User: What is the target, and where is its site?

Model: It is holo-[acyl-carrier-protein] synthase from Spiroplasma, or possibly one domain of it. The site lies mostly on beta strands, one stretch near the start of the chain and another near the end.

User: Here are the sequences, the binder being an 86-residue minibinder.

Target: MIKNVGIDIVKNNRITASPEFVKKLLSPVEYEYYSKISNLNRQIEYLAGRWAAKEAIIKAINHERIVLNEISITLSDNKIIVVDGVPLQRNEQLNVSISHEQEYSVAVAILSENN

Starting binder: SKKYIREFDYDDEKNELIIRLKDENGKIIAESKIVKSGEIKEIKKAILDLFKKIIKLFKGLSHEDKKKLFAEFIKDLVKFLKELNQ

How are its mutations judged?

Model: Every structure and outcome here is computed, and none reflects a measured affinity. Each trial mutates the running best and is compared with it. At first that is the starting binder, which the model cannot place reliably on the target.

User: What does I55D+K66M do?

Model: It is predicted to be deleterious. The first helix trades a hydrophobic side chain for an acid, and the second loses a charge. Neither design docks convincingly, so contacts offer no explanation.

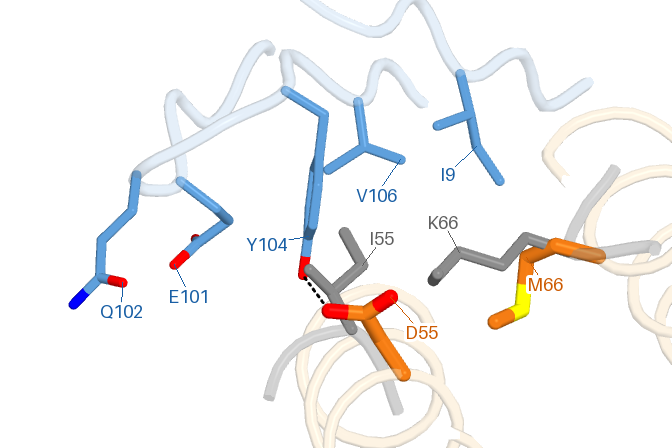
I55D+K66M near target I9, E101, Q102, Y104 and V106, with old side chains gray, new ones orange and target residues blue. Only one of the repeated predictions is pictured each time, with dashes for its possible hydrogen bonds; only those that persist from model to model count as bonds in the text.

User: What about I47S+F51D?

Model: This variant is less likely to bind, by the model. Two hydrophobic residues on the first helix turn polar, possibly removing useful packing surface, but the placement remains too uncertain to tell.

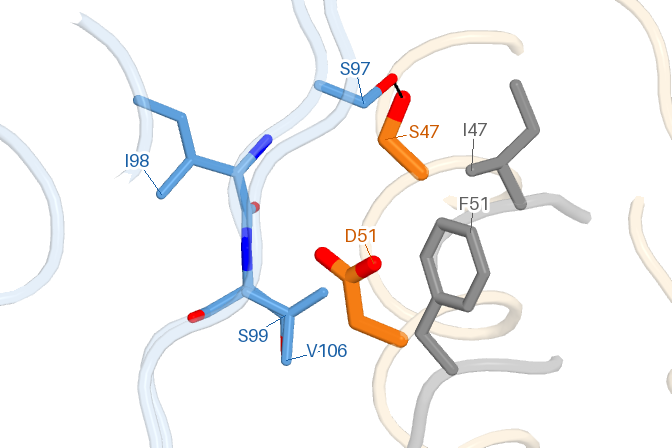
I47S+F51D near target S97, I98, S99 and V106, with the old binder overlaid on the new pose.

User: And I47M+V78W?

Model: The pair is predicted to be deleterious. Both positions stay hydrophobic, with 78 on the second helix much bulkier. There is still no dependable pose to explain the result, and the starting binder remains the running best.

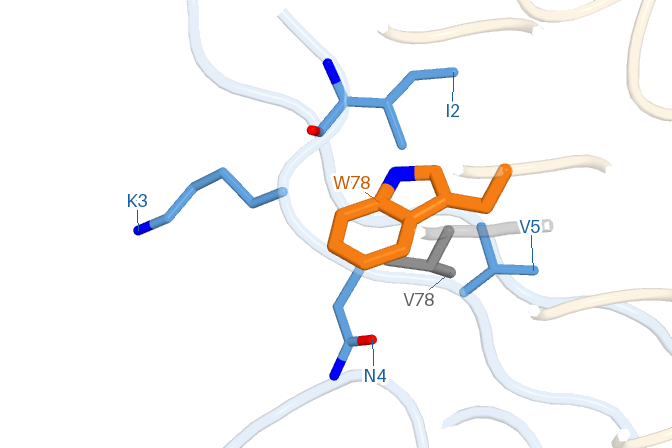
V78W beside target I2, K3, N4 and V5.

User: How does K45D fare?

Model: It is predicted to be beneficial and becomes the running best. The binder now has a credible pose, with D45 on the first helix grazing target S97. So light a touch hardly explains the gain, though the shorter side chain or reversed charge may help the helix settle.

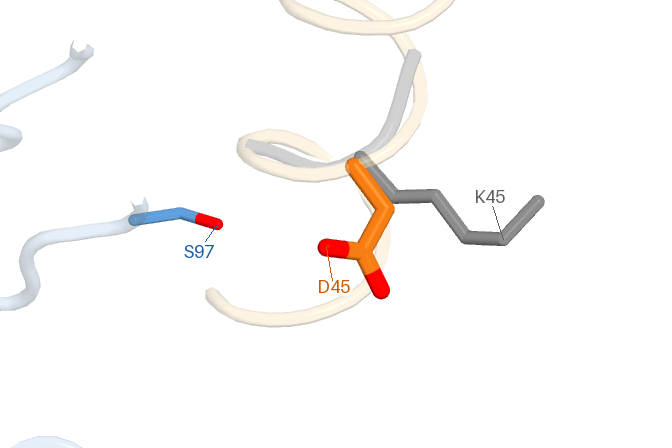
K45D beside target S97.

User: What happens with K44A+I74A?

Model: By the model, the binder is more likely to bind, and both alanines are kept. K44 lay across target N95, V96, S97, V108 and I110, whereas A44 meets only I110. On the second helix, I74 touched target V5 and I7, and A74 retains I7. Meanwhile binder F51 reaches target V108, and binder L81 reaches target I2. Smaller side chains may let the helices sit closer, though neither mutation is tested alone.

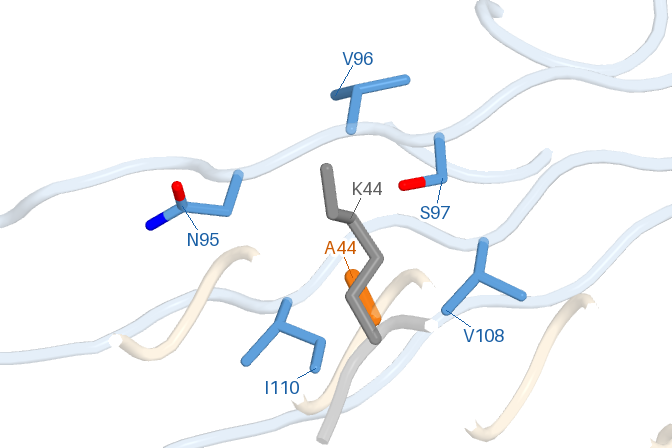
K44A with target N95, V96, S97, V108 and I110.

User: What about K56R+K66F?

Model: The prediction is beneficial, making this the running best. On the first helix, R56 keeps the lysine's contact with target E101 and adds a salt bridge. F66 lies against target I9 and Y104 as K66 did, and an aromatic ring plausibly suits those neighbors better. Either mutation could outweigh the lost salt bridge between binder K67 and target D8.

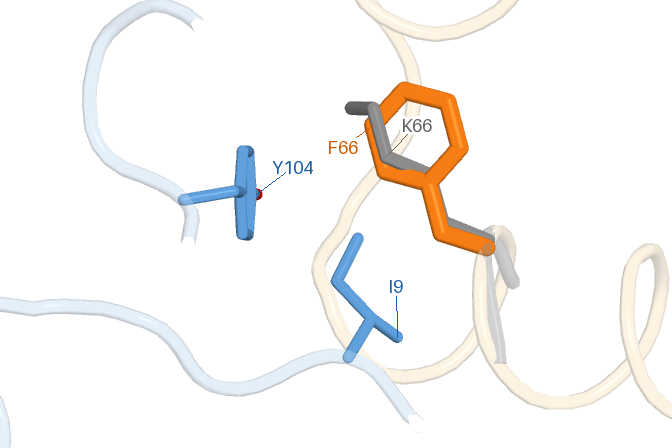
K66F next to target I9 and Y104.

User: And L48T?

Model: L48T is predicted to be beneficial and is carried forward. On the first helix, leucine covered target S97 to S99 and V106 to V108. Threonine still touches S97, A107 and V108, and hydrogen-bonds to S97 and S99, so a small hydroxyl side chain seems to suit these serines. Binder I55 also reaches target Q102, and binder H63 moves its hydrogen bond from the target I9 backbone to Y104. The gain comes despite binder K52 losing its bond to S99 and binder K67 approaching the like-charged target R14.

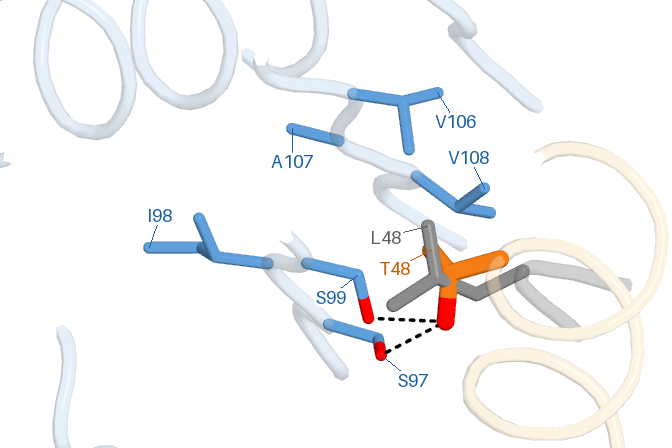
L48T among target S97, I98, S99, V106, A107 and V108.

User: What does K52L+R56Y do?

Model: It leaves the binder less likely to bind, by the model. L52 keeps the lysine's contacts with target S99 and E101 and adds H100, but Y56 has no lasting partner, so the E101 salt bridge disappears. Binder F70 and L77 also lose target V106 and I7, respectively. Removing both positive charges beside a glutamate is a plausible cause.

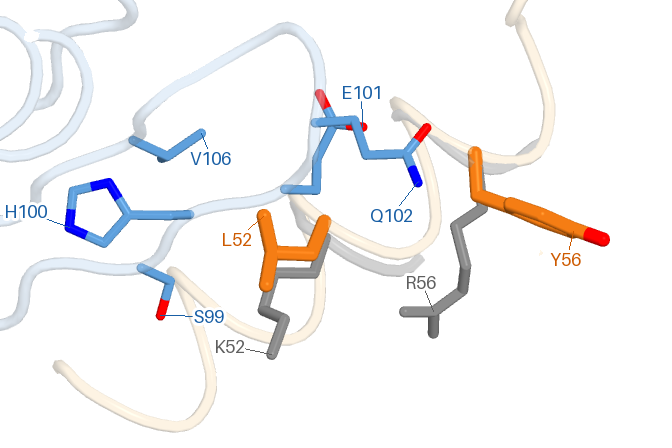
K52L+R56Y near target S99, H100, E101, Q102 and V106.

User: How about D45K+L77N?

Model: This is predicted to be strongly deleterious. D45, by now hydrogen-bonded to target S97, reverts to a lysine that only brushes it. On the second helix, L77 rested against target I7, which the polar asparagine scarcely reaches. Binder I40 and K82 also lose target I2 and N4, respectively. The reversal fits the earlier gain from K45D, but both mutations may contribute.

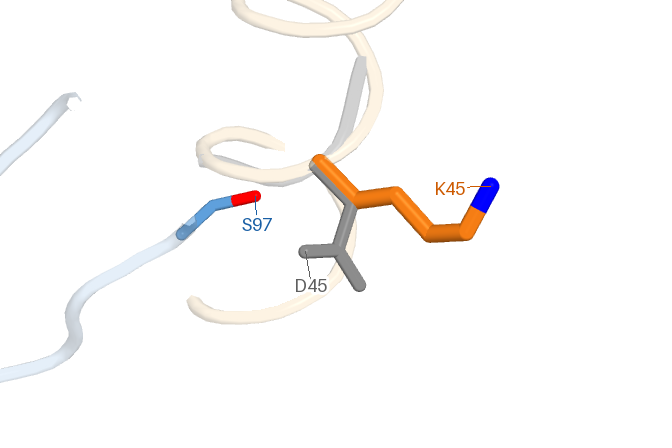
D45K beside target S97.

User: And F66W+K67R?

Model: Binding is less likely, by the model. W66 keeps target Y104 but loses I9, while R67 leaves a positive charge near target R14. Binder H63 also loses its contact with target K11 and its hydrogen bond to Y104. The larger ring may fit poorly, and arginine does nothing to relieve the expected repulsion.

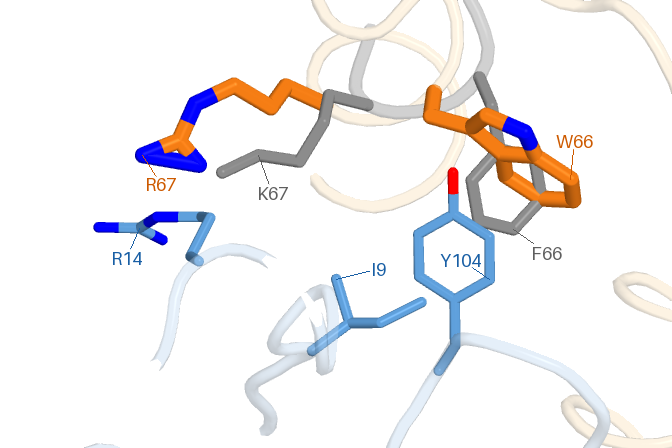
F66W+K67R with target I9, R14 and Y104.

User: What comes of K59E+F70Y?

Model: The predicted effect is deleterious. Loop position 59 just skims target Q102 with either charge. On the second helix, F70 spans target I7, D8, I9 and V106, and tyrosine gives up V106. Binder I55 loses target I9, and binder H63 loses target Y104. The added hydroxyl may disturb a largely hydrophobic patch, though K59E could share the blame.

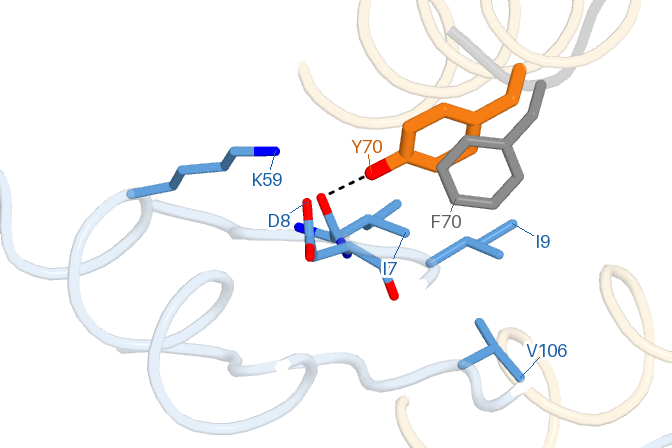
F70Y with target I7, D8, I9, K59 and V106.

User: What does V78W do alone on the running best?

Model: It is predicted to be deleterious. Valine sits against target V5 and I7, whereas tryptophan lies over I2, K3 and N4. Binder H63 rearranges its hydrogen bonds, and binder F70 loses target D8. The ring seems too large for the valine's place, and its new contacts apparently do not compensate.

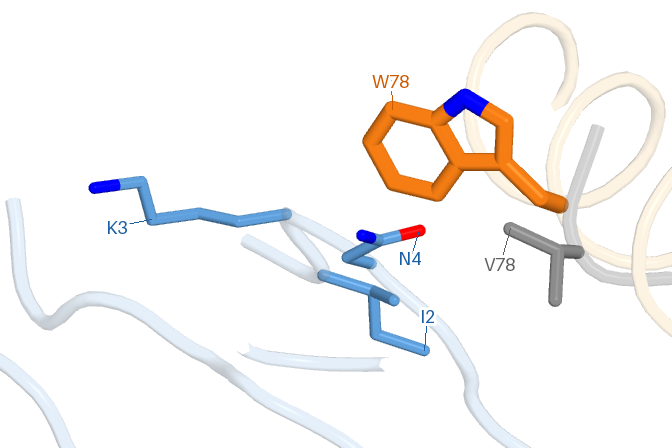
V78W by target I2, K3 and N4, with the old binder superimposed on the new pose.

User: What about F70Y+L81Q?

Model: That variant is far less likely to bind, by the model. Y70 hydrogen-bonds to target D8 but again loses V106. Further along the helix, L81 touched target V5, while Q81 shifts to I2 and bonds to its backbone. Binder T48 and H63 lose their hydrogen bonds to target S99 and Y104, respectively. The new polar contacts seem a poor trade for hydrophobic ones, although neither mutation is isolated.

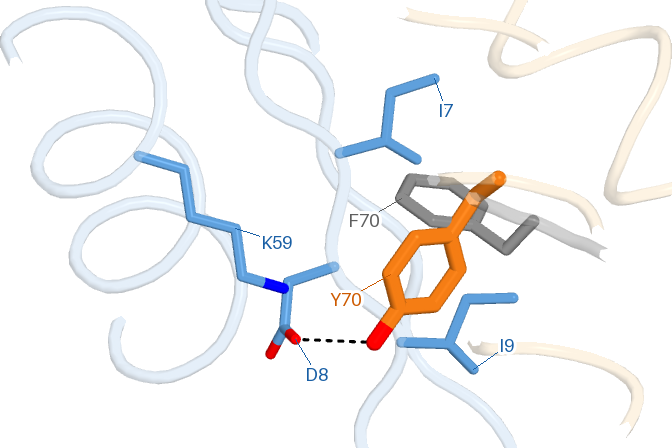
F70Y near target I7, D8, I9 and K59, with the old binder overlaid on the new pose.

User: And Y10E+H63E?

Model: Together they are predicted to be beneficial and form the new running best. Position 10, on the binder's first strand, makes no persistent target contact either way. On the second helix, E63 gives up the histidine's contact and hydrogen bond with target Y104 but forms a salt bridge with target K11. That charge pairing is the likelier explanation, though Y10E may help indirectly.

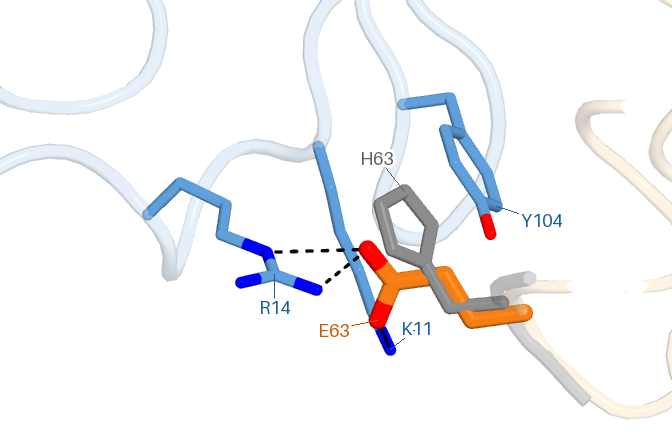
H63E with target K11, R14 and Y104.

User: How does K41Q fare?

Model: It is predicted to be neutral, so K41 stays. On the first helix, lysine only grazes target N95 and V96, while glutamine hydrogen-bonds to N95 and the V96 backbone. These bonds may simply replace ones to water.

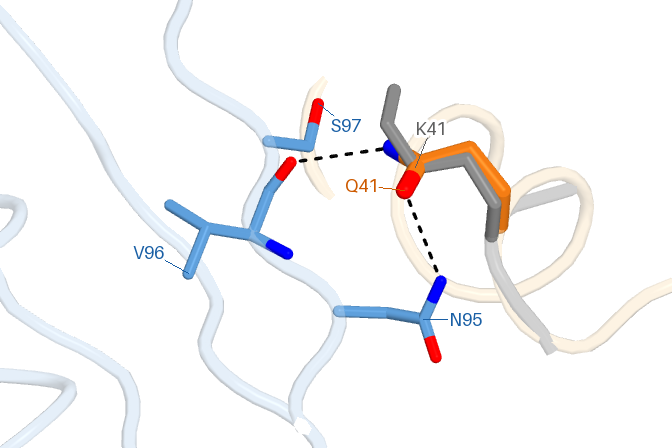
K41Q near target N95, V96 and S97.

User: What about I18T+F51V?

Model: The model makes this one less likely to bind. Position 18, on the binder's second strand, has no stable target contact before or after. F51 touches target I7 and V106, but the smaller valine reaches only V106. Binder T48 loses its hydrogen bond to target S99, while binder K52 gains one. Thinner hydrophobic packing may be responsible, or I18T may unsettle the fold.

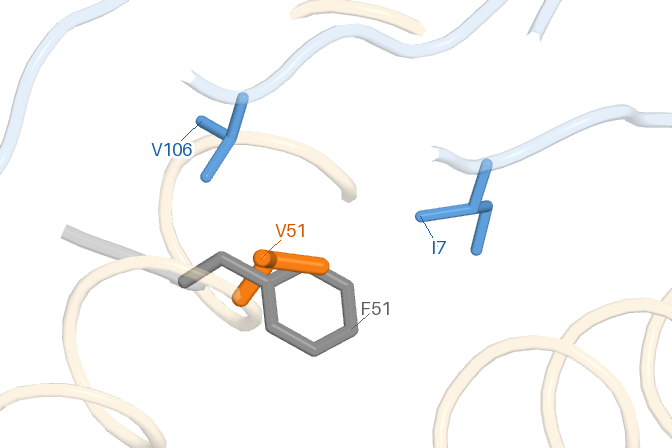
F51V beside target I7 and V106.

User: And K14N?

Model: The prediction is neutral, and the running best is unchanged. Neither side chain at this binder loop position engages the target consistently, which fits the result.

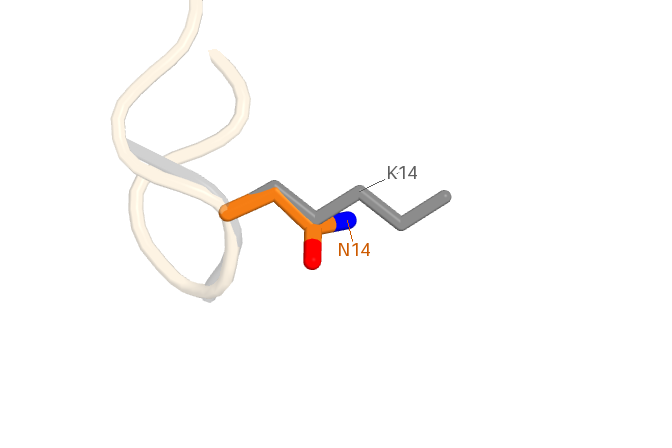
K14N, with no target residue close enough to be drawn.

User: What does A74N+L81I do?

Model: It is predicted to be deleterious. A74 touched only target I7, while N74 adds G6 and hydrogen-bonds to the V5 and I7 backbone. Binder position 81 switches from target V5 to I2. Elsewhere, binder T48 loses its bond to target S99, and binder E63 trades its K11 salt bridge for a backbone hydrogen bond. Either mutation may shift the helices enough to cost more than the new bonds return.

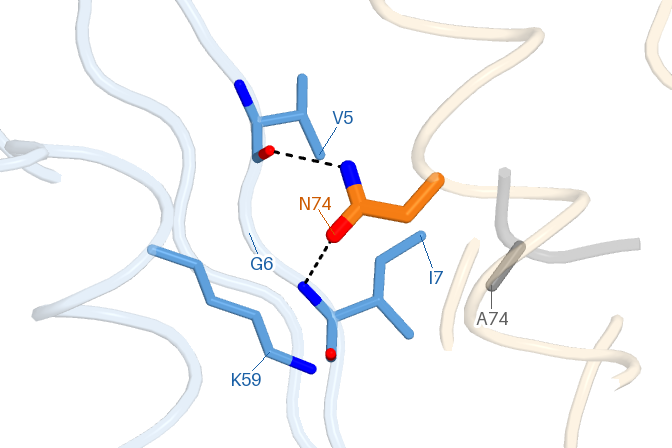
A74N with target V5, G6, I7 and K59.

User: How about N15K+K41Q?

Model: The binder is about as likely to bind as before, by the model, and neither mutation is kept. Position 15, on its second strand, stays out of regular contact. Q41 again bonds to target N95 and the V96 backbone without evident benefit, while binder I40 loses target I2.

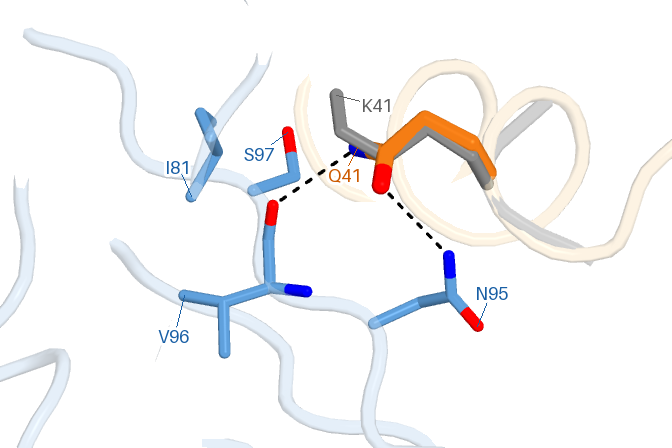
K41Q near target I81, N95, V96 and S97.

User: Which design is best overall?

Model: The one carrying Y10E+K44A+K45D+L48T+K56R+H63E+K66F+I74A. It has a confidently predicted interface and is far more likely to bind than the start, by the model.

Its sequence is: SKKYIREFDEDDEKNELIIRLKDENGKIIAESKIVKSGEIKEIADAITDLFKKIIRLFKGLSEEDFKKLFAEFAKDLVKFLKELNQ

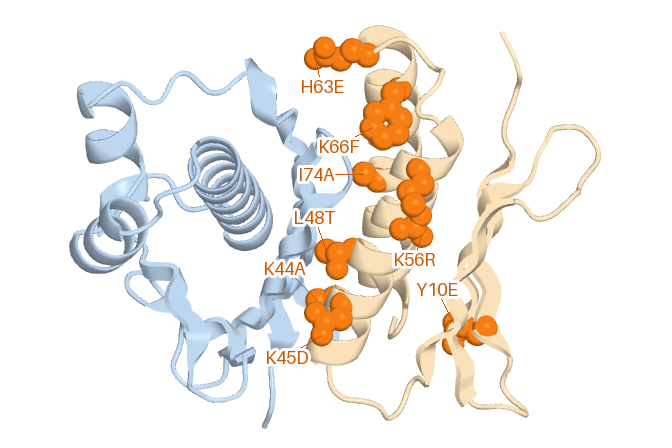
The final complex, with the target pale blue, the binder pale orange and side chains that differ from the start as orange spheres.

User: So what does this target want from a binder?

Model: The predictions favor two helices laying hydrophobic side chains across the target's strands. Binder F51, I55, F66 and F70 cover the patch formed by target I7, I9, Y104 and V106. Binder L77, V78 and L81 continue along target I7 and V5, while binder I40, I43 and I47 meet the area around target V108 and I110. Alanines at binder 44 and 74 are favored as a pair.

Polar residues do best with matching partners. The clearest cases, each tested alone, are binder D45 and T48, which hydrogen-bond to the target's S97 and, for T48, S99. With less certainty, the predictions favor arginine at binder 56 facing target E101 and glutamate at binder 63 facing target K11.

They disfavor tryptophan at binder 78 and lysine at 45. From paired mutations, they also caution against tryptophan at 66, tyrosine at 70, a smaller residue at 51, polar residues at 77 or 81, and removing the positive charges at 52 and 56. Extra hydrogen bonds bring no predicted gain at 41, and elsewhere they accompany worse predictions when established packing or polar contacts are lost.